One arginine in a loop of the target met three CDR3 residues of the starting nanobody at once. Elsewhere, CDR1 lay along a threonine-bearing loop and CDR2 against a helical surface. The target was a DUF433 domain-containing protein from Chloroflexota, or possibly one domain of it. All structures and binding outcomes here were computed, and none came from an assay.

Target: MIEKATRMSEVTVLSIDTIVSDPKIRSGRPIIAGTTLMVQDVAAHHIYRKYTPEELAAQLQLSLAQVFAALAYYYDHKDEIDAQIEENDRLIREAKEKGFGQRHPPVLR

Starting nanobody: EVQLVESGGGLVQPGGSLRLSCAASGSIKPGPPMAWYRQAPGKGRELVAGIDAFRYTDYADSVKGRFTISRDNAKNTLYLQMNSLRPEDTAVYYCAFANNGDDETGEYDYWGQGTLVTVSS

A model of the two together, with the target as the first chain:
């Protein structure tokens, strides 16, 4: 949605709507729209597991635009997403100790 | 809205092999974590193998080295290759998807009807 023009400029703000929050999906954490794939996981795998954006797009059946939108959102919200990555890794380790079906190893060392 | 259908179960002799498939249809979001569970008579449901969107896998100790989980994201299909089958592998095998994405707690929101695997001489 294009925002209404303001008095300060003729600039119209254009937005990318690829990153969303849906309370019914991933407990409202930022996801790529239309998927269950979280920004935190895309970013963490790029940074800590050294996946290239192209590898992520191929492996996850995403467009490069979707991958780069997730990475851009991550860097724009880095402190918040880093905290989410740390909490997610803790939950994964806890679930493995209980024998739950967690498959994703903690991405942090 | 998501329907999961398992296939490939049956009767097999010890040491034999089976390949299970789980076809998913409906409103499937890309990248859900997926798993195979099994339930033997009189026992609780237990994790056999799991796989995530990044294809990282996890296996129950009892099946490591004998079973292989895999996924085809384009076809929304989950597989379990079962080799060197033993009588204790006899169970109903269920596939499960976390289509809401909350796999951090081990909770899956969609389950198939199950396919029976019987390993008997």
């Amino acid at each position: 949605m294009i925002e209404k023009a303001t008095r300060m400029s003729e600039v119209t703000v254009l937005s990318i709507d690829t990153i969303v929050s849906d309370p019914k999906i991933r407990s409202g954490r930022p996801i790529i729209a239309g998927t269950t794939l979280m920004v935190q996981d895309v970013a963490a795998h790029h940074i800590y597991r050294k996946y290239t954006p192209e590898e992520l797009a191929a492996q996850l059946q995403l467009s490069l635009a979707q991958v780069f939108a997730a990475l851009a959102y991550y860097y724009d919200h880095k402190d918040e997403i880093d905290a989410q990555i740390e909490e997610n890794d803790r939950l994964i380790r806890e679930a493995k100790e209980k024998g739950f079906g967690q498959r994703h190893p903690p991405v942090l060392r | 809205e998501v329907q999961l259908v398992e296939s490939g179960g049956g009767l097999v002799q010890p040491g034999g092999s089976l390949r299970l498939s789980c076809a998913a249809s409906g409103s499937i979001k890309p990248g859900p974590p997926m798993a195979w569970y099994r339930q033997a008579p009189g026992k609780g449901r237990e994790l056999v193998a799991g796989i995530d969107a990044f294809r990282y896998t996890d296996y129950a100790d009892s099946v490591k080295g004998r079973f292989t989980i895999s996924r085809d994201n384009a076809k929304n299909t989950l597989y379990l290759q079962m080799n060197s089958l033993r009588p204790e592998d006899t169970a109903v095998y269920y596939c499960a998807f976390a289509n809401n994405g909350d796999d951090e707690t081990g909770e899956y929101d969609y389950w198939g009807q199950g396919t029976l695997v019987t390993v008997s001489s």

Numbering runs sequentially along each chain and follows no antibody scheme.

## Mutant 1

Thr57→Ala + Asp103→Glu changed a CDR2 residue that grazed target Arg103 and a CDR3 residue salt-bridged to target Arg26. The binder's predicted hold was about the same, so the parent sequence stayed. Ala57 made no steady contact, while the longer Glu103 bridged both arginines, an extra pairing that brought no evident net benefit.

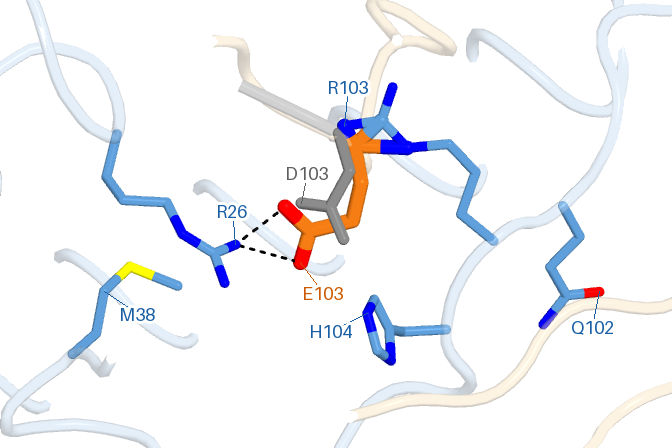
Asp103→Glu near target Arg26 and Arg103, with the old side chain gray, the new one orange and target residues blue. Only one of the repeated predictions is pictured each time, with dashes for its possible hydrogen bonds; the description keeps to bonds found in a majority of the models.

## Mutant 2

Thr105→Phe replaced a CDR3 residue that brushed target Phe100. Modelled binding was essentially unchanged, and the mutation was dropped. The new ring also only brushed Phe100, suggesting a peripheral position.

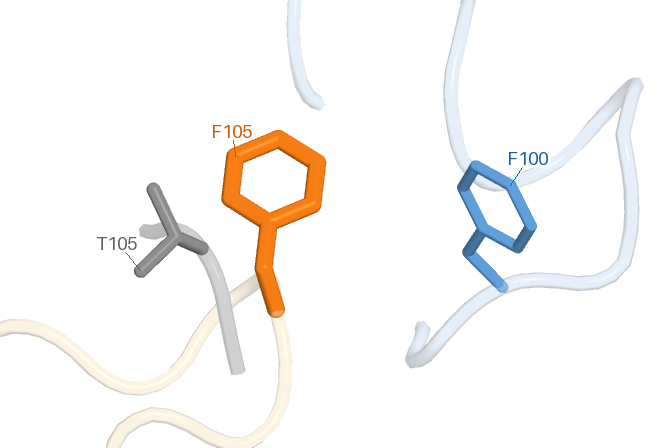
Thr105→Phe near target Phe100, with the old binder laid onto the new pose.

## Mutant 3

Thr105→Ser + Tyr108→Phe altered the same threonine and a CDR3 tyrosine that packed against and hydrogen-bonded to target Arg103. In silico, affinity was on par with the parent sequence, which was retained. The pose shifted, Ser105 had no steady partner, and Phe108 grazed target His104. New hydrogen bonds to target Thr36 and Arg49 may have offset the lost one.

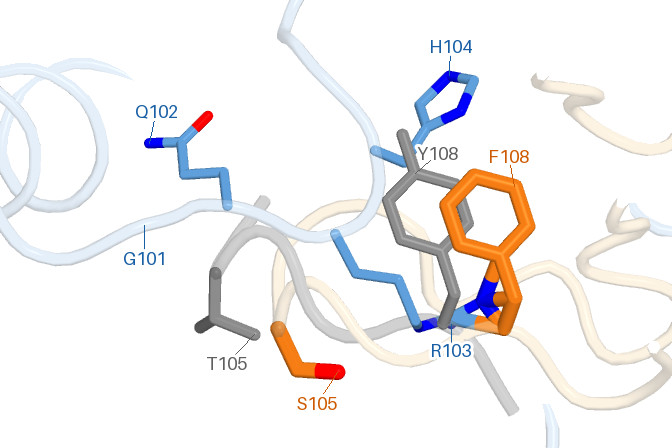
Tyr108→Phe + Thr105→Ser near target Gln102, Arg103 and His104.

## Mutant 4

Gly101→Glu + Gly106→Ile replaced two CDR3 glycines, the first backbone-bonded to target Arg26, the second skimming target Phe100 and Gly101. The pair was predicted to leave complex formation largely unaffected and was dropped. Glu101 only grazed Arg26, while Ile106 packed on target Gln102 and Arg103, so losses and gains perhaps cancelled.

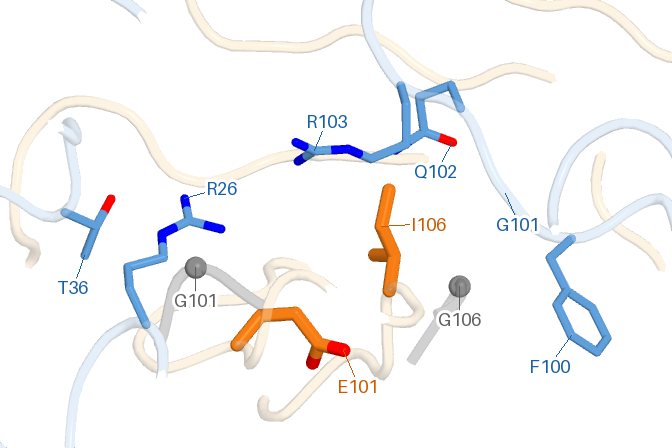
Gly101→Glu + Gly106→Ile near target Arg26, Gln102 and Arg103.

## Mutant 5

Asp52→Leu removed a CDR2 acid that rested against target Arg103 and His104. The predicted hold was far weaker, and the mutation was rejected. No reliable pose emerged. A small, polar residue may suit this basic neighborhood, or support CDR2's shape, better than leucine.

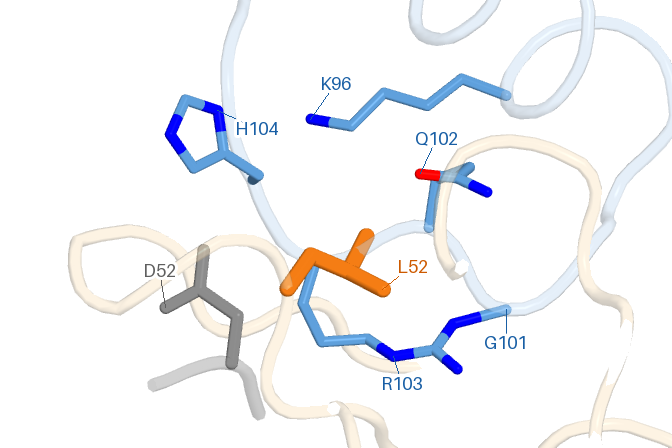
Asp52→Leu near target Arg103 and His104, with the mutant laid onto the earlier design's pose.

## Mutant 6

Asp52→His + Ala53→Gln changed that acid and its neighbor, which lightly touched target Leu37, Gln59 and Leu60. Modelled binding was weakened, and both were discarded. The pose was again uncertain. Losing the acid fitted the leucine result, though the larger Gln53 could also have contributed.

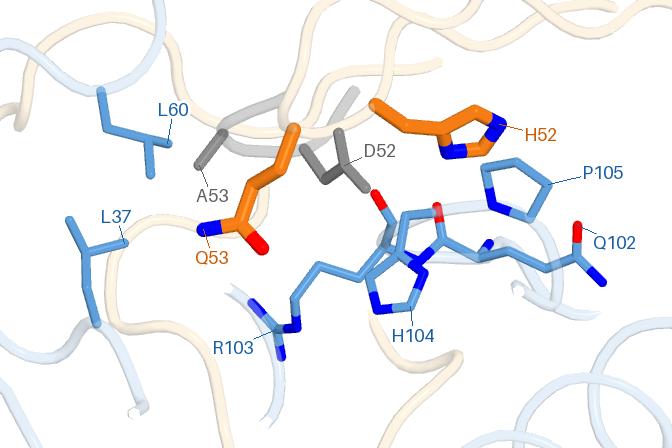
Asp52→His + Ala53→Gln near target Leu37, Leu60, Arg103 and His104.

## Mutant 7

Ile51→Asp + Tyr108→Ser replaced a CDR2 residue that grazed target Arg103 and the tyrosine bonded to it. Computed affinity declined sharply, so the parent sequence stood. No dependable pose was found. Position 51 usually faces a nanobody's core, where charge could be disruptive, but losing the aromatic ring might also have mattered.

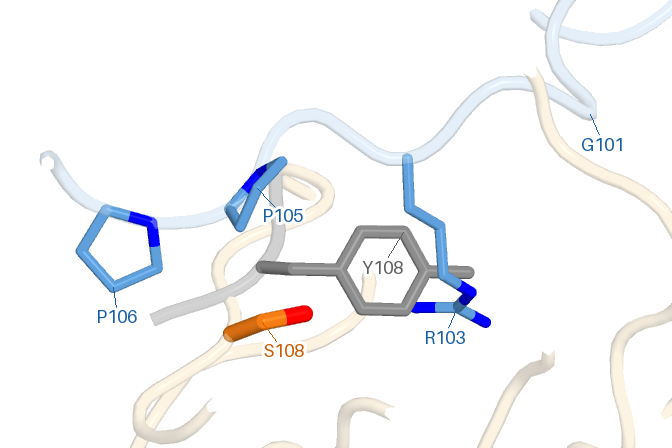
Tyr108→Ser near target Arg103, Pro105 and Pro106.

## Mutant 8

Tyr56→Asp replaced a CDR2 ring packed against target His45, His104 and Pro105. It was predicted to favor complex formation, and this mutant became the parent sequence. Asp56 hydrogen-bonded to His45 and formed a salt bridge with target Arg49, while binder Phe54 gained packing on target Val42. Charge pairing with this helix apparently outweighed the ring's packing, even as binder Asp52 lost touch with target Arg103 and His104.

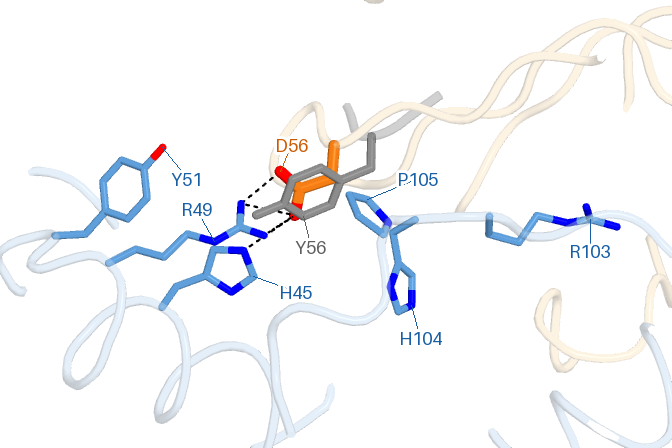
Tyr56→Asp near target His45, Arg49 and His104.

## Mutant 9

Phe54→His + Glu104→Thr changed two well-connected residues. In CDR2, Phe54 packed among target Asp41, Val42, His45, Leu56 and Leu60; in CDR3, Glu104 bridged target Arg26 and Arg29. The predicted hold was much weaker, and neither was kept. No trustworthy pose remained. A polar ring in a partly hydrophobic pocket, the lost charge, or both could have been responsible.

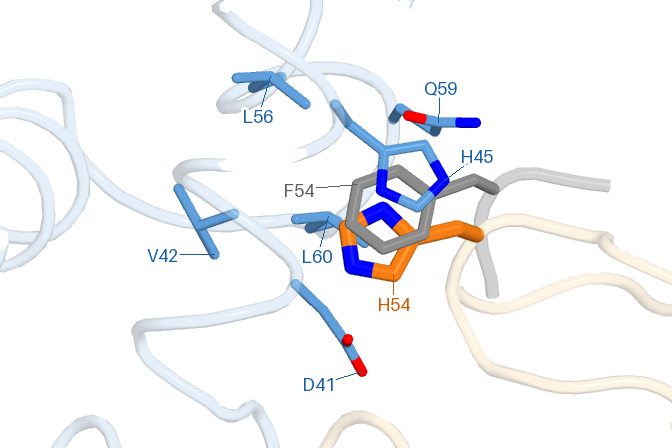
Phe54→His near target Val42, His45, Leu56 and Leu60.

## Mutant 10

Gly31→Ser + Gly106→Phe replaced a CDR1 glycine backbone-bonded to target Thr36 and a CDR3 glycine skimming target Phe100 and Arg103. Modelled binding barely changed, and the pair was dropped. Ser31 bonded to target Leu60's backbone and Phe106 packed on target Ala95 and Phe100, but lost contacts elsewhere perhaps balanced these gains.

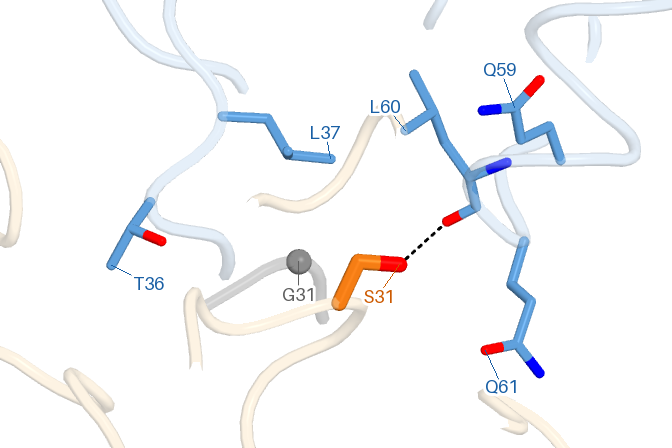
Gly31→Ser near target Thr36 and Leu60.

## Mutant 11

Thr57→Ala + Asp102→Glu changed a threonine now without steady contacts and a CDR3 acid that bonded to target Ser27 and bridged target Arg29. In silico, affinity improved, and both mutations entered the parent sequence. Glu102 kept those interactions, packed on target Arg26 and hydrogen-bonded to the backbones of Arg26 and Ser27, although binder Glu104 lost several contacts. Ala57 had no steady partner, making glutamate's longer reach the likelier cause, though it was never tested alone.

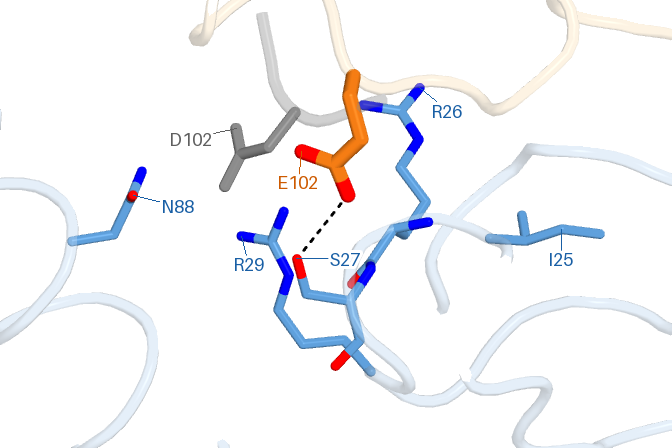
Asp102→Glu near target Arg26, Ser27 and Arg29.

## Mutant 12

Pro32→Arg + Ala53→Pro altered a CDR1 residue grazing target Thr36 and the alanine beside target Leu37 and Leu60. The pair was predicted to strongly disfavor complex formation and was rejected. No credible pose was obtained. Arginine may have been too large or too positive near target Arg26, or proline may have distorted CDR2.

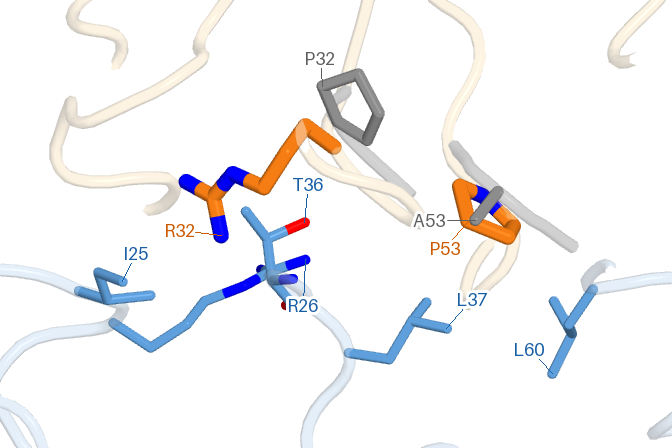
Pro32→Arg + Ala53→Pro near target Arg26, Thr36 and Leu60, with the mutant laid onto the earlier design's pose.

## Mutant 13

Phe54→Tyr + Asp58→Asn changed the pocket-filling ring and a CDR2 acid that brushed target Arg103. The predicted hold was weaker, so the parent sequence stayed. Tyr54 traded packing on target Val42 for a bond to its backbone, and Asn58 had no steady contact. Binder Asp56 lost its bond to target His45, suggesting that the hydroxyl may have disturbed the fit.

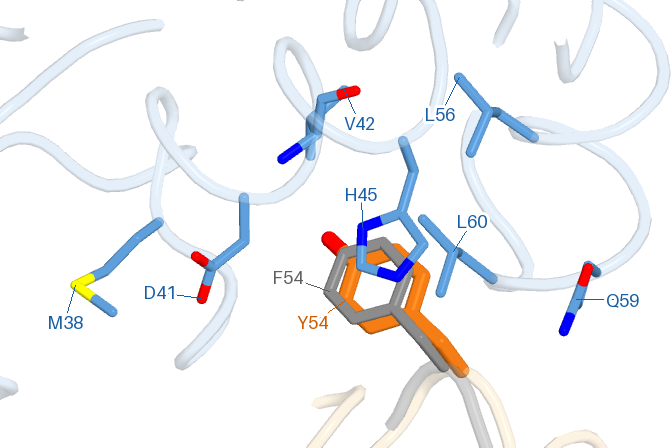
Phe54→Tyr near target Val42, His45, Leu56 and Leu60.

## Mutant 14

Pro32→Asn + Arg55→Gly replaced the proline grazing target Thr36 and a CDR2 arginine that now only brushed target Gln59. Modelled binding improved, and both joined the parent sequence. Asn32 packed on Thr36 and hydrogen-bonded to it through backbone and side chain, while Gly55 remained marginal. Binder Ala53 gained a backbone bond to Gln59 as Phe54 lost one, and Phe54 reached target Leu37. Asparagine offers hydrogen-bond donors that proline lacks, but glycine's flexibility or the removed positive charge could also have helped.

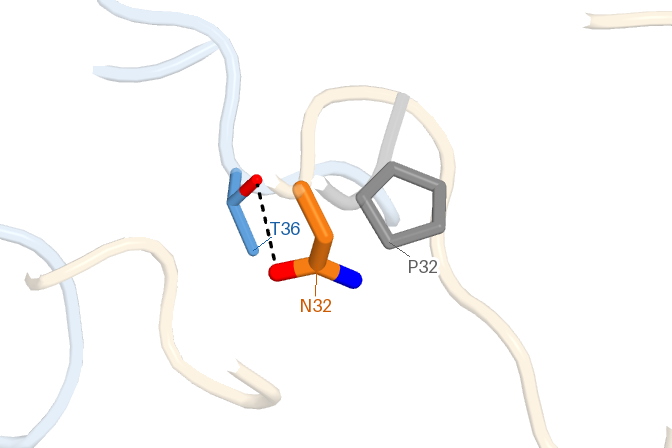
Pro32→Asn beside target Thr36.

## Mutant 15

Asn100→Trp + Thr105→Asn changed two CDR3 residues, the first skimming target Lys24, Ile25, Arg26 and Thr36, the second without steady contacts. Computed affinity declined, and both were discarded. Trp100 packed on target Arg26, Thr36 and Val107, and Asn105 found no partner. The pose shifted and binder Gly31 and Gly101 lost their backbone bonds to Arg26, perhaps displaced by the bulky ring.

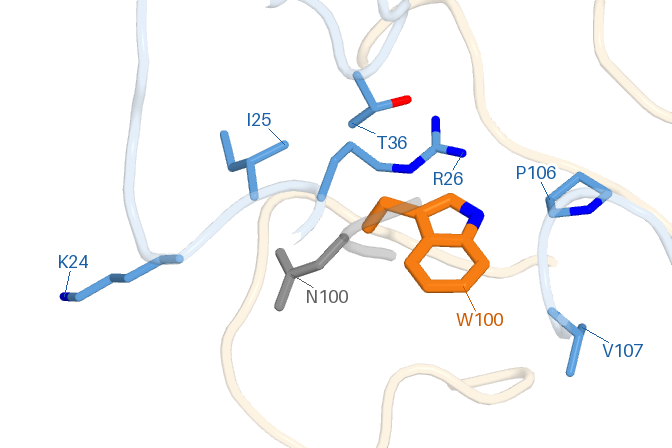
Asn100→Trp near target Arg26, Thr36 and Val107.

## Mutant 16

Phe54→Tyr + Glu104→Met changed the pocket ring and the acid bridging target Arg29. The pair was predicted to disfavor complex formation and was not kept. The pose shifted, Tyr54 again bonded to target Val42's backbone, and Met104 packed on target Leu91 with no salt bridge. A second decline with tyrosine cast suspicion on its hydroxyl, although the lost charge was another candidate.

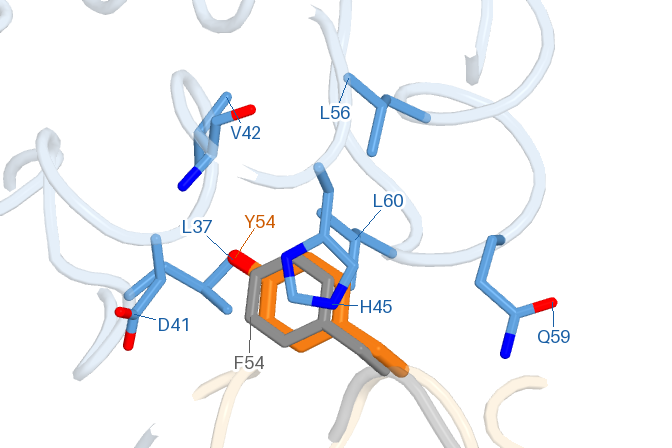
Phe54→Tyr near target Leu37, Val42, His45 and Leu60.

## What the target wanted

The best design was mutant 14, carrying Pro32→Asn + Arg55→Gly + Tyr56→Asp + Thr57→Ala + Asp102→Glu. Its predicted binding was far better than the start's, with moderate confidence in the interface.

Final nanobody: EVQLVESGGGLVQPGGSLRLSCAASGSIKPGNPMAWYRQAPGKGRELVAGIDAFGDADYADSVKGRFTISRDNAKNTLYLQMNSLRPEDTAVYYCAFANNGEDETGEYDYWGQGTLVTVSS

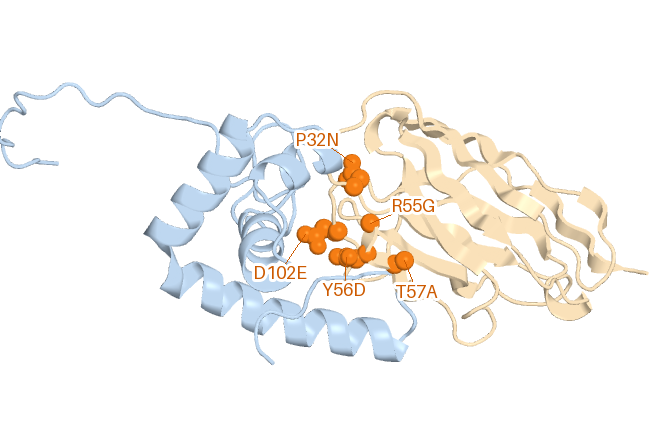
The final complex, with the target pale blue, the binder pale orange and side chains differing from the start as orange spheres.

The predictions favored three anchors. In CDR2, binder Phe54 filled the pocket around target Leu37, Val42, Leu56 and Leu60, while Asp56, the only improvement isolated by a single mutation, engaged target His45 and Arg49. In CDR1, binder residues 29 to 32 followed target Thr35 and Thr36, with a small, polar asparagine at 32. In CDR3, binder Gly101 and Glu102 gripped the target's Arg26–Ser27 loop, and Glu104 paired with target Arg29.

The predictions argued against leucine at binder position 52. Less certainly, because the mutations came in pairs, they disfavored polar rings at 54, charge at 51, replacing Ala53, arginine at 32, tryptophan at 100 and losing the acid at 104. Larger hydrophobic residues at 105 and 106 brought no evident gain. Overall, the modelled target preferred well-placed acids and close hydrogen bonds around one snug phenylalanine.